The target is a rubrerythrin diiron-binding domain-containing protein from Acidaminobacter.

Target sequence: MSLYDLAVKMEMDGEQYYLELANNAVNPGIKAVFELMAADEHKHYEIVSNIISGSVRFMEGTSLDTLKSVFAKALETKESLEMPEHAFEAYMKAADMERSSIEFYKDAYERTNSDHEKKILIELQEEENRHLMIVENLAEYVRRPEEWVESAEFNHMMEY

Starting binder sequence: SMTEKQKEDLEFLIKAKKLLKKRMKKTKDKKRKKWYRLLFRIAQNYLVQFLKQVKREIEEEEKQ

Predicted complex (target, then binder):
Amino acid sequence: MSLYDLAVKMEMDGEQYYLELANNAVNPGIKAVFELMAADEHKHYEIVSNIISGSVRFMEGTSLDTLKSVFAKALETKESLEMPEHAFEAYMKAADMERSSIEFYKDAYERTNSDHEKKILIELQEEENRHLMIVENLAEYVRRPEEWVESAEFNHMMEY
Amino acid sequence: SMTEKQKEDLEFLIKAKKLLKKRMKKTKDKKRKKWYRLLFRIAQNYLVQFLKQVKREIEEEEKQ
Repeated sequence: MSLYDLAVKMEMDGEQYYLELANNAVNPGIKAVFELMAADEHKHYEIVSNIISGSVRFMEGTSLDTLKSVFAKALETKESLEMPEHAFEAYMKAADMERSSIEFYKDAYERTNSDHEKKILIELQEEENRHLMIVENLAEYVRRPEEWVESAEFNHMMEY
Repeated sequence: SMTEKQKEDLEFLIKAKKLLKKRMKKTKDKKRKKWYRLLFRIAQNYLVQFLKQVKREIEEEEKQ
């Protein structure tokens, strides 16, 4: 198995996980953000597959038509940013997946002598870092300062 | 040079950021304000990536 065969599986797994998160999302804007991230993972799957086949194609730019739909849904969302049960754990799992993908592509970057592959691997790292930023921010929304303040007595007790 | 689609995408991202910044300032609800801030960061991040990709494509055209 080549290094890129592992990357294909990693990107397929990532796409499926973001589709699962989108399916479980309560808020339509958050659902749309996860659908966008799943589409990005599919794009990653395609470009890594092109490397395996010997293609010298560039990775396609992010489809901003999808992003336009995301902002339309997110801006029209009325009031509540309701979160599904266990959202924090789910979003932190996504963050761990993204950190692993970033490290994987960093290692691949150091191993290749192909300028074409180096450019793609940098772009992949940058896109996975965007995904990491998104899921970390969503996890922070679940664990808001208000919730921390409400559990201040619990944290004090844990010191014992 | 930038394609017509790239010019349209750039205009969209700039307009989206401006709208989100305006909504961040107007909203009184803390949760809604945080939501607009996340969307602004998403738009900003996509804008940075978009400009980097455009630059790389122009540089590749100049090498041909």

All structures and binding outcomes described here come from computation, and none has been checked by experiment.

## Round 1: Position 52

Lys52→Tyr replaces a lysine in the binder's second helix that forms a salt bridge with the target's Glu126. The change is expected to hurt badly, and the starting design remains the parent, the best design so far. The variant cannot be placed reliably on the target. Tyrosine has no positive charge to offer the glutamate, which may be part of the cost.

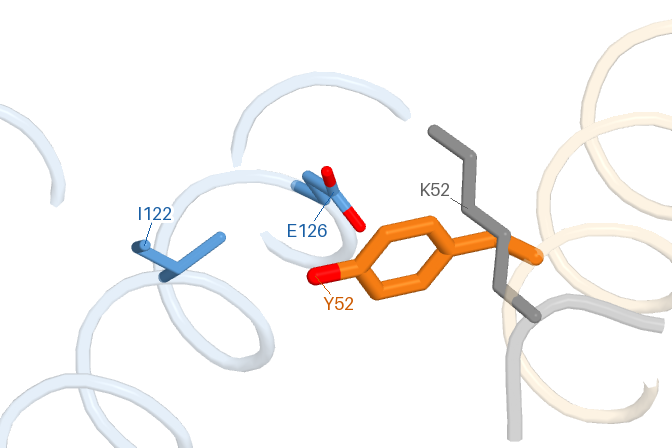
Lys52→Tyr near the target's Ile122 and Glu126, with the old side chain in gray, the new one in orange and target residues in blue. In every panel, a dashed line is a polar contact in that particular model; some don't hold up in repeat predictions, and the text doesn't count them.

## Round 2: Positions 34 and 38

Lys34→Ile and Leu38→Pro both alter the second helix, where Lys34 rests on the target's Tyr141 and Leu38 on its Asn137 and Leu138. The pair is predicted to destabilize the complex severely and is dropped. No dependable binding arrangement emerges. Proline is the likelier culprit because it breaks a helix's backbone hydrogen bonding, though neither change is tested alone.

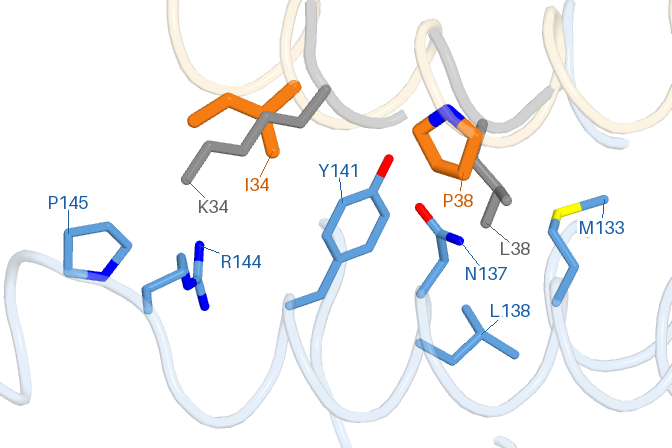
Lys34→Ile and Leu38→Pro, overlaid on the parent's pose, near the target's Asn137, Leu138 and Tyr141.

## Round 3: Positions 23 and 31

The changes are Arg23→Asn and Lys31→Asp. Arg23, in the first helix, lies against the target's Leu75 and hydrogen-bonds to its backbone, while Lys31, in the second, only grazes the target's Leu81. The variant is about level by the score, so the parent stays. Asn23 just brushes Leu75, and Asp31 the target's Tyr141. The arginine's hydrogen bond appears dispensable, unless gains elsewhere offset its loss.

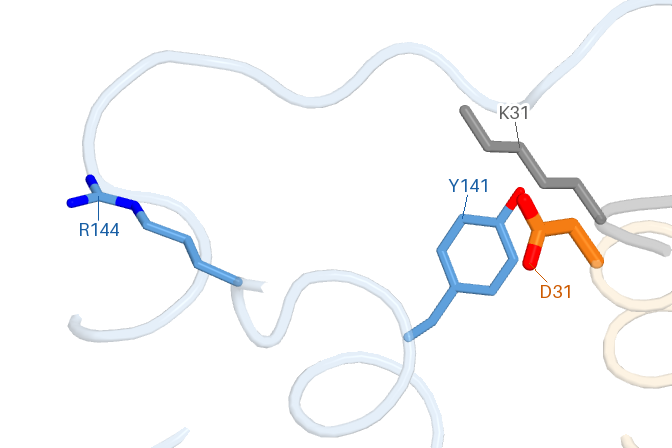
Lys31→Asp near the target's Tyr141 and Arg144.

## Round 4: Positions 20 and 39

Leu20→His and Leu39→Tyr replace a leucine on each helix. Both touch the target's Phe71, with Leu20 also reaching its Leu75 and Leu39 its Ala74. The variant is far inferior by the score and is discarded. Its position on the target is uncertain. This greasy patch may not accept histidine's polarity, tyrosine's bulk, or either.

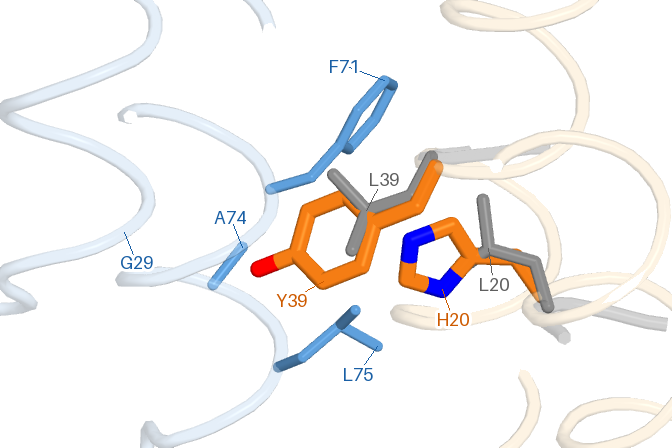
Leu20→His and Leu39→Tyr, overlaid on the parent's pose, near the target's Phe71, Ala74 and Leu75.

## Round 5: Positions 16 and 37

Ala16→Leu enlarges a first-helix residue that sits against the target's Phe71, and Arg37→Lys swaps a second-helix residue with no lasting target contact. Together they are expected to help, and the variant becomes the parent. Leu16 still meets Phe71, and Lys37 stays clear of the target. Fuller hydrophobic coverage of the ring is a plausible reason, but the two changes cannot be separated.

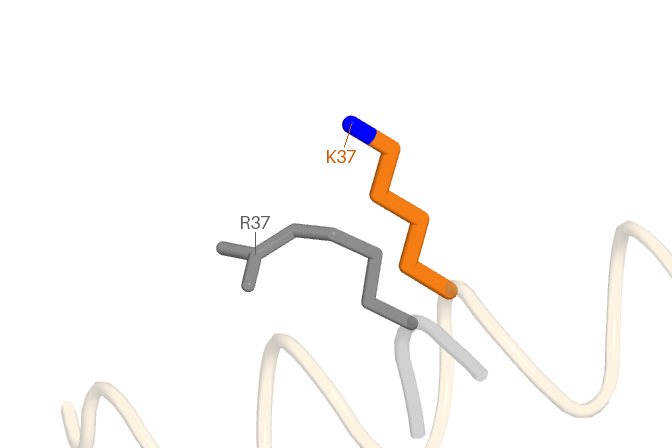
Arg37→Lys, with no target residue near enough to show.

## Round 6: Position 12

Phe12→Trp alters a first-helix residue that lies on the target's Leu64 and Lys68. This change is predicted to stabilize the complex and is carried forward. Trp12 keeps those neighbors and adds the target's Leu67. The broader ring probably covers more of the nonpolar surface formed by the leucines and the lysine's carbon chain.

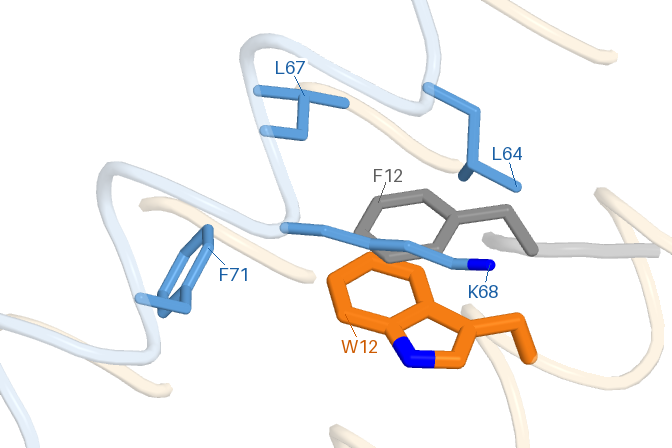
Phe12→Trp among the target's Leu64, Leu67, Lys68 and Phe71.

## Round 7: Positions 20 and 38

Leu20→Val is paired with Leu38→His. In the parent, Leu20 only skims the target's Phe71 and Leu75, whereas Leu38 nestles against its Ile134, Asn137 and Leu138. The pair is expected to hurt greatly and is not kept. Val20 no longer reaches Phe71, His38 loses Asn137, and the binder's Tyr46 gives up a hydrogen bond to the target's Arg130. A polar ring pressed against Ile134 and Leu138 may be costly, although the shorter valine could also contribute.

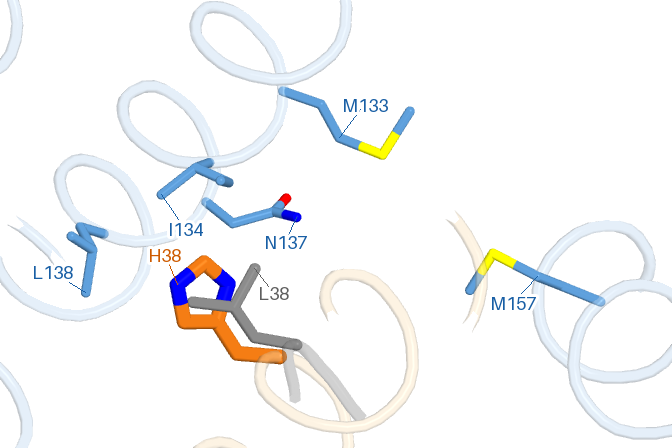
Leu38→His near the target's Ile134, Asn137 and Leu138.

## Round 8: Positions 16 and 45

Leu16→Met changes a residue touching the target's Phe71, and Asn45→Ala trims a second-helix residue lying against its Arg130. The variant is superior by the score and becomes the parent. The binder shifts, with Met16 spanning the target's Phe71 and Leu75, and Ala45 settling on its Met133. Methionine's flexible reach and alanine's small, helix-friendly side chain may both suit this arrangement, but the credit belongs to the pair.

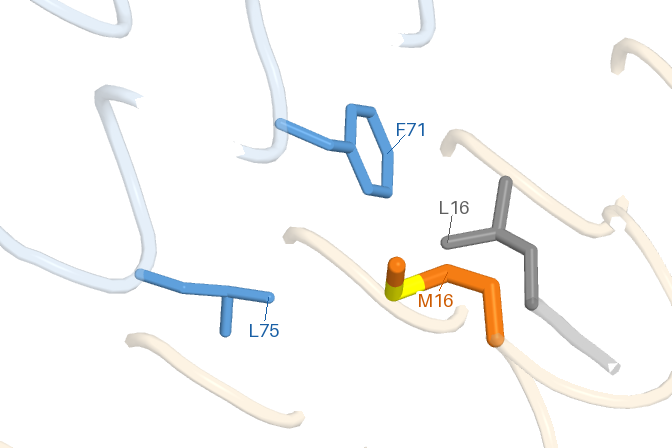
Leu16→Met beside the target's Phe71 and Leu75.

## Round 9: Positions 5 and 20

Lys5→Arg and Leu20→Phe both fall in the first helix. Lys5 forms a salt bridge with the target's Asp65, close to the like-charged Lys68, and Leu20 rests on the target's Phe71. The pair is predicted to destabilize the complex, so the parent stands. Arg5 has the same charged neighbors as the lysine. The binder moves, and Phe20 gains the target's Leu75 while Met16 loses it, so the ring may displace existing packing more than add to it.

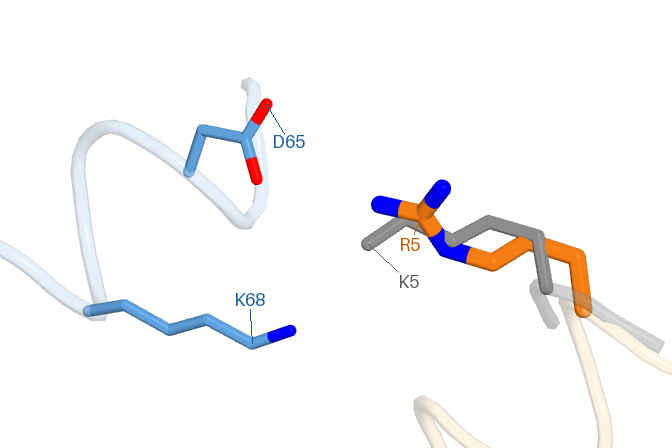
Lys5→Arg near the target's Asp65 and Lys68, with the parent overlaid on the new pose.

## Round 10: Positions 45 and 53

The changes are Ala45→Gln and Gln53→Lys. Ala45 sits on the target's Met133, and Gln53, farther along the second helix, hardly reaches its Glu126. The variant is inferior by the score and is set aside. Gln45 adds contact with the target's Arg130, and Lys53 makes a salt bridge to its Glu123 and a hydrogen bond to its Met59 backbone. These gains do not explain the result, though the binder's Gln49 stops packing on Arg130, perhaps crowded out by Gln45.

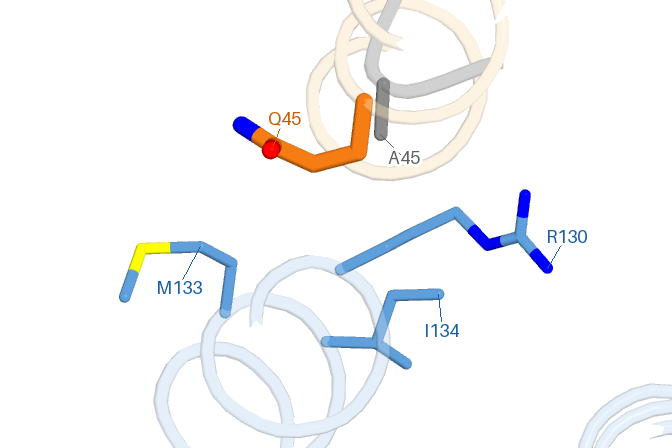
Ala45→Gln near the target's Arg130, Met133 and Ile134.

## Round 11: Positions 41 and 42

Arg41→Tyr and Ile42→Arg change neighbors in the second helix. Arg41 hydrogen-bonds to the target's Asn137 and lies along its Phe154 and Met157, while Ile42 fits against its Phe71 and Ile134. The pair is expected to hurt severely and is dropped. No trustworthy structure of the complex results. Placing a charge between hydrophobic residues is a likely cause, and losing Arg41's hydrogen bond may add to it.

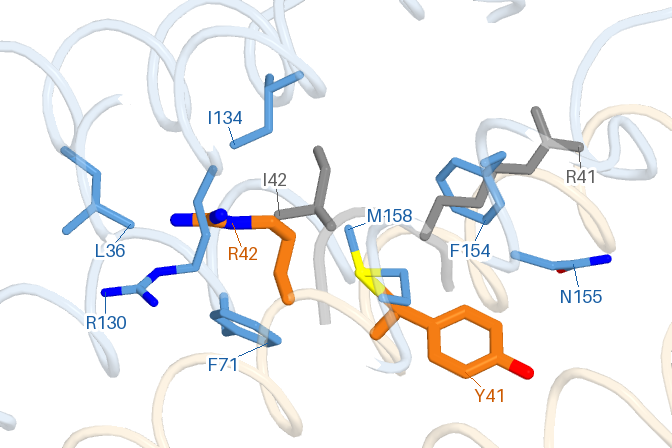
Arg41→Tyr and Ile42→Arg near the target's Phe71, Ile134 and Phe154.

## Round 12: Position 31

Lys31→Val replaces a residue in only glancing contact with the target's Leu81. The change is predicted to destabilize the complex and is not adopted. Val31 packs against the target's Tyr141 and Pro145, but the binder's Lys34 loses its hydrogen bond to the Tyr141 backbone. Since aspartate was tolerated here in round 3, the missing positive charge seems a less likely cause than disturbed local geometry.

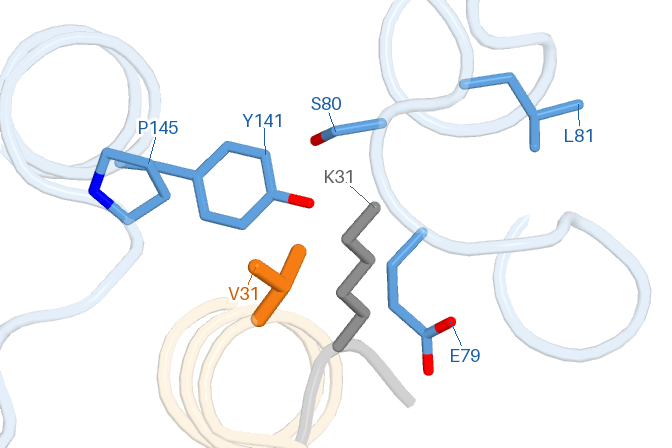
Lys31→Val near the target's Leu81, Tyr141 and Pro145.

## Round 13: Position 42

Ile42→Val removes one carbon from the side chain lying against the target's Phe71 and Ile134. By the score the variant is far inferior, and the parent is retained. Val42 touches the same residues, so the contacts alone do not account for so large a drop. Looser filling of this hydrophobic spot is plausible, and farther away the binder's Lys5 loses its salt bridge to the target's Asp65.

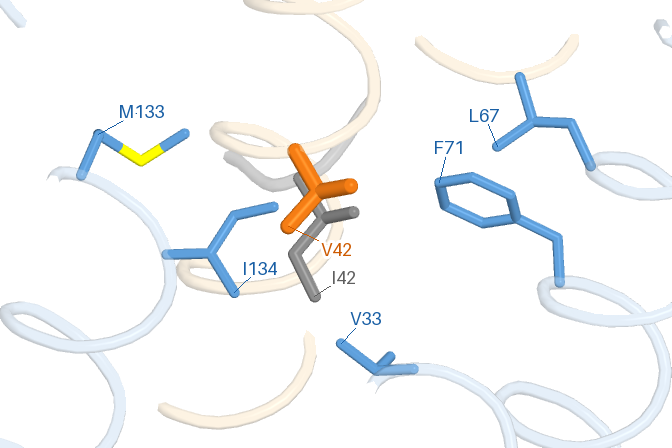
Ile42→Val near the target's Val33, Phe71 and Ile134.

## Round 14: Positions 19 and 46

Leu19→Asn comes with Tyr46→Glu. Leu19, in the first helix, scarcely meets the target's Leu75, while Tyr46, in the second, packs among its Leu64, Leu67, Arg130 and Ile134. The pair is expected to hurt and is left behind. The binder shifts, and Asn19 remains peripheral. Glu46 keeps only Leu67 from the tyrosine's packing and lies near the target's negatively charged Asp40. Lost packing and repulsion probably both matter.

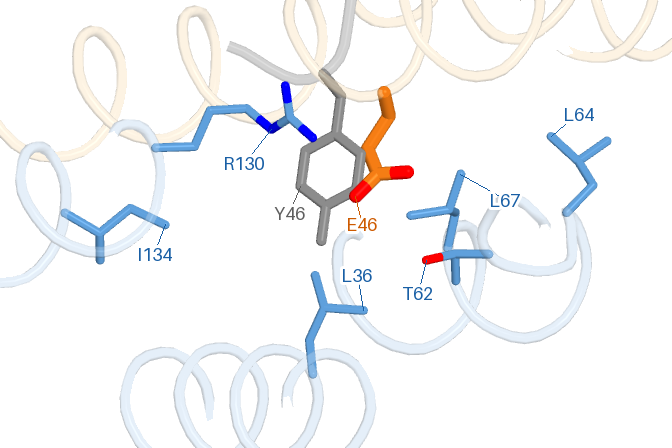
Tyr46→Glu near the target's Leu64, Leu67, Arg130 and Ile134.

## Round 15: Positions 23 and 46

Arg23→Leu changes a residue now at the fringe of the target's Leu75, and Tyr46→Asp replaces the same well-packed tyrosine. The combination is predicted to destabilize the complex greatly, so the parent stays. Leu23 remains at the fringe. Asp46 touches the target's Leu67 and forms a salt bridge with its Arg130, but loses Leu64 and Ile134. With round 14, this suggests that an acidic side chain cannot replace the ring's packing, even when it finds a charged partner.

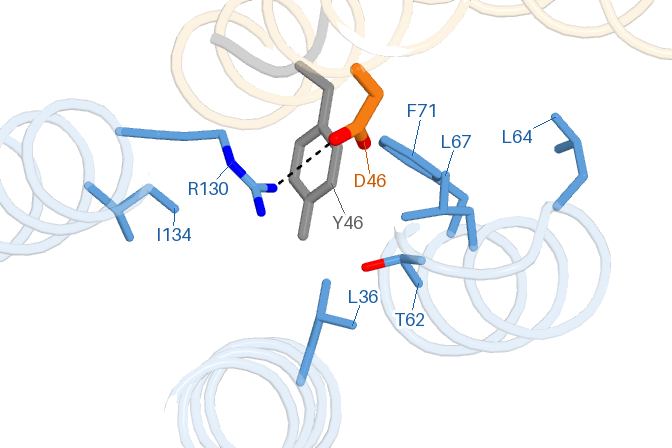
Tyr46→Asp near the target's Leu64, Leu67, Arg130 and Ile134.

## Round 16: Position 49

Gln49→Lys alters a second-helix residue that lies against the target's Glu126, Glu127 and Arg130 and hydrogen-bonds to that arginine. The variant is inferior by the score and is not kept. Lys49 gains salt bridges to the target's Asp40 and Glu127 and a hydrogen bond to its Thr62. However, it trades the hydrogen bond to Arg130 for repulsion between like charges, which may outweigh those gains.

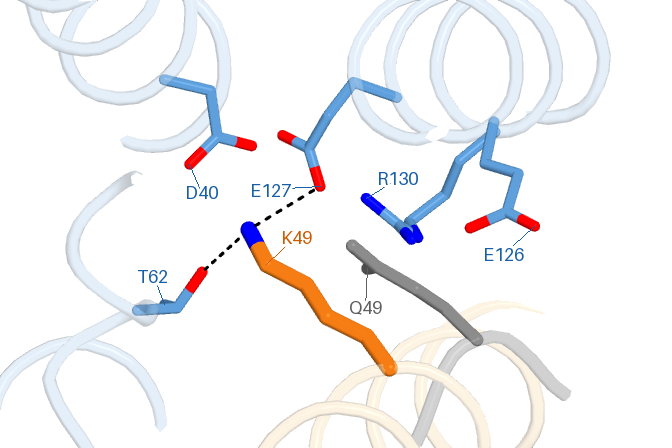
Gln49→Lys among the target's Asp40, Thr62, Glu127 and Arg130.

## What the predictions favor

The best design comes from round 8 and carries Phe12→Trp, Ala16→Met, Arg37→Lys and Asn45→Ala. It is far superior to the start by the score, and its interface is modelled with confidence.

Final binder sequence: SMTEKQKEDLEWLIKMKKLLKKRMKKTKDKKRKKWYKLLFRIAQAYLVQFLKQVKREIEEEEKQ

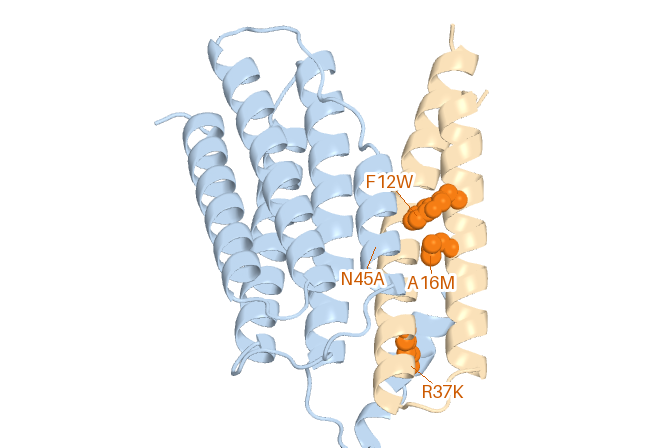
The final complex, with the target in pale blue, the binder in pale orange and side chains that differ from the start as orange spheres.

The predictions favor close hydrophobic packing around the target's Leu64, Leu67, Phe71, Leu75 and Ile134. On the binder, the clearest evidence is for a broad aromatic ring at position 12 and for isoleucine over valine at 42, since each was tested alone. Paired changes support a long, flexible nonpolar residue at 16, a small one at 45, tyrosine at 46, and leucines at 20, 38 and 39. The binder's Trp35, never varied, also packs extensively in the model.

Around this core, the predictions favor neutral, hydrogen-bonding glutamine at binder position 49 beside the target's Arg130, lysine over tyrosine at 52 near its Glu126, and, less certainly, arginine at 41 against its Asn137. They argue against proline within the second helix, charged or polar replacements in the hydrophobic patch, and valine at 31. New salt bridges are not enough on their own: those gained at 46, 49 and 53 all come in variants predicted to bind less well.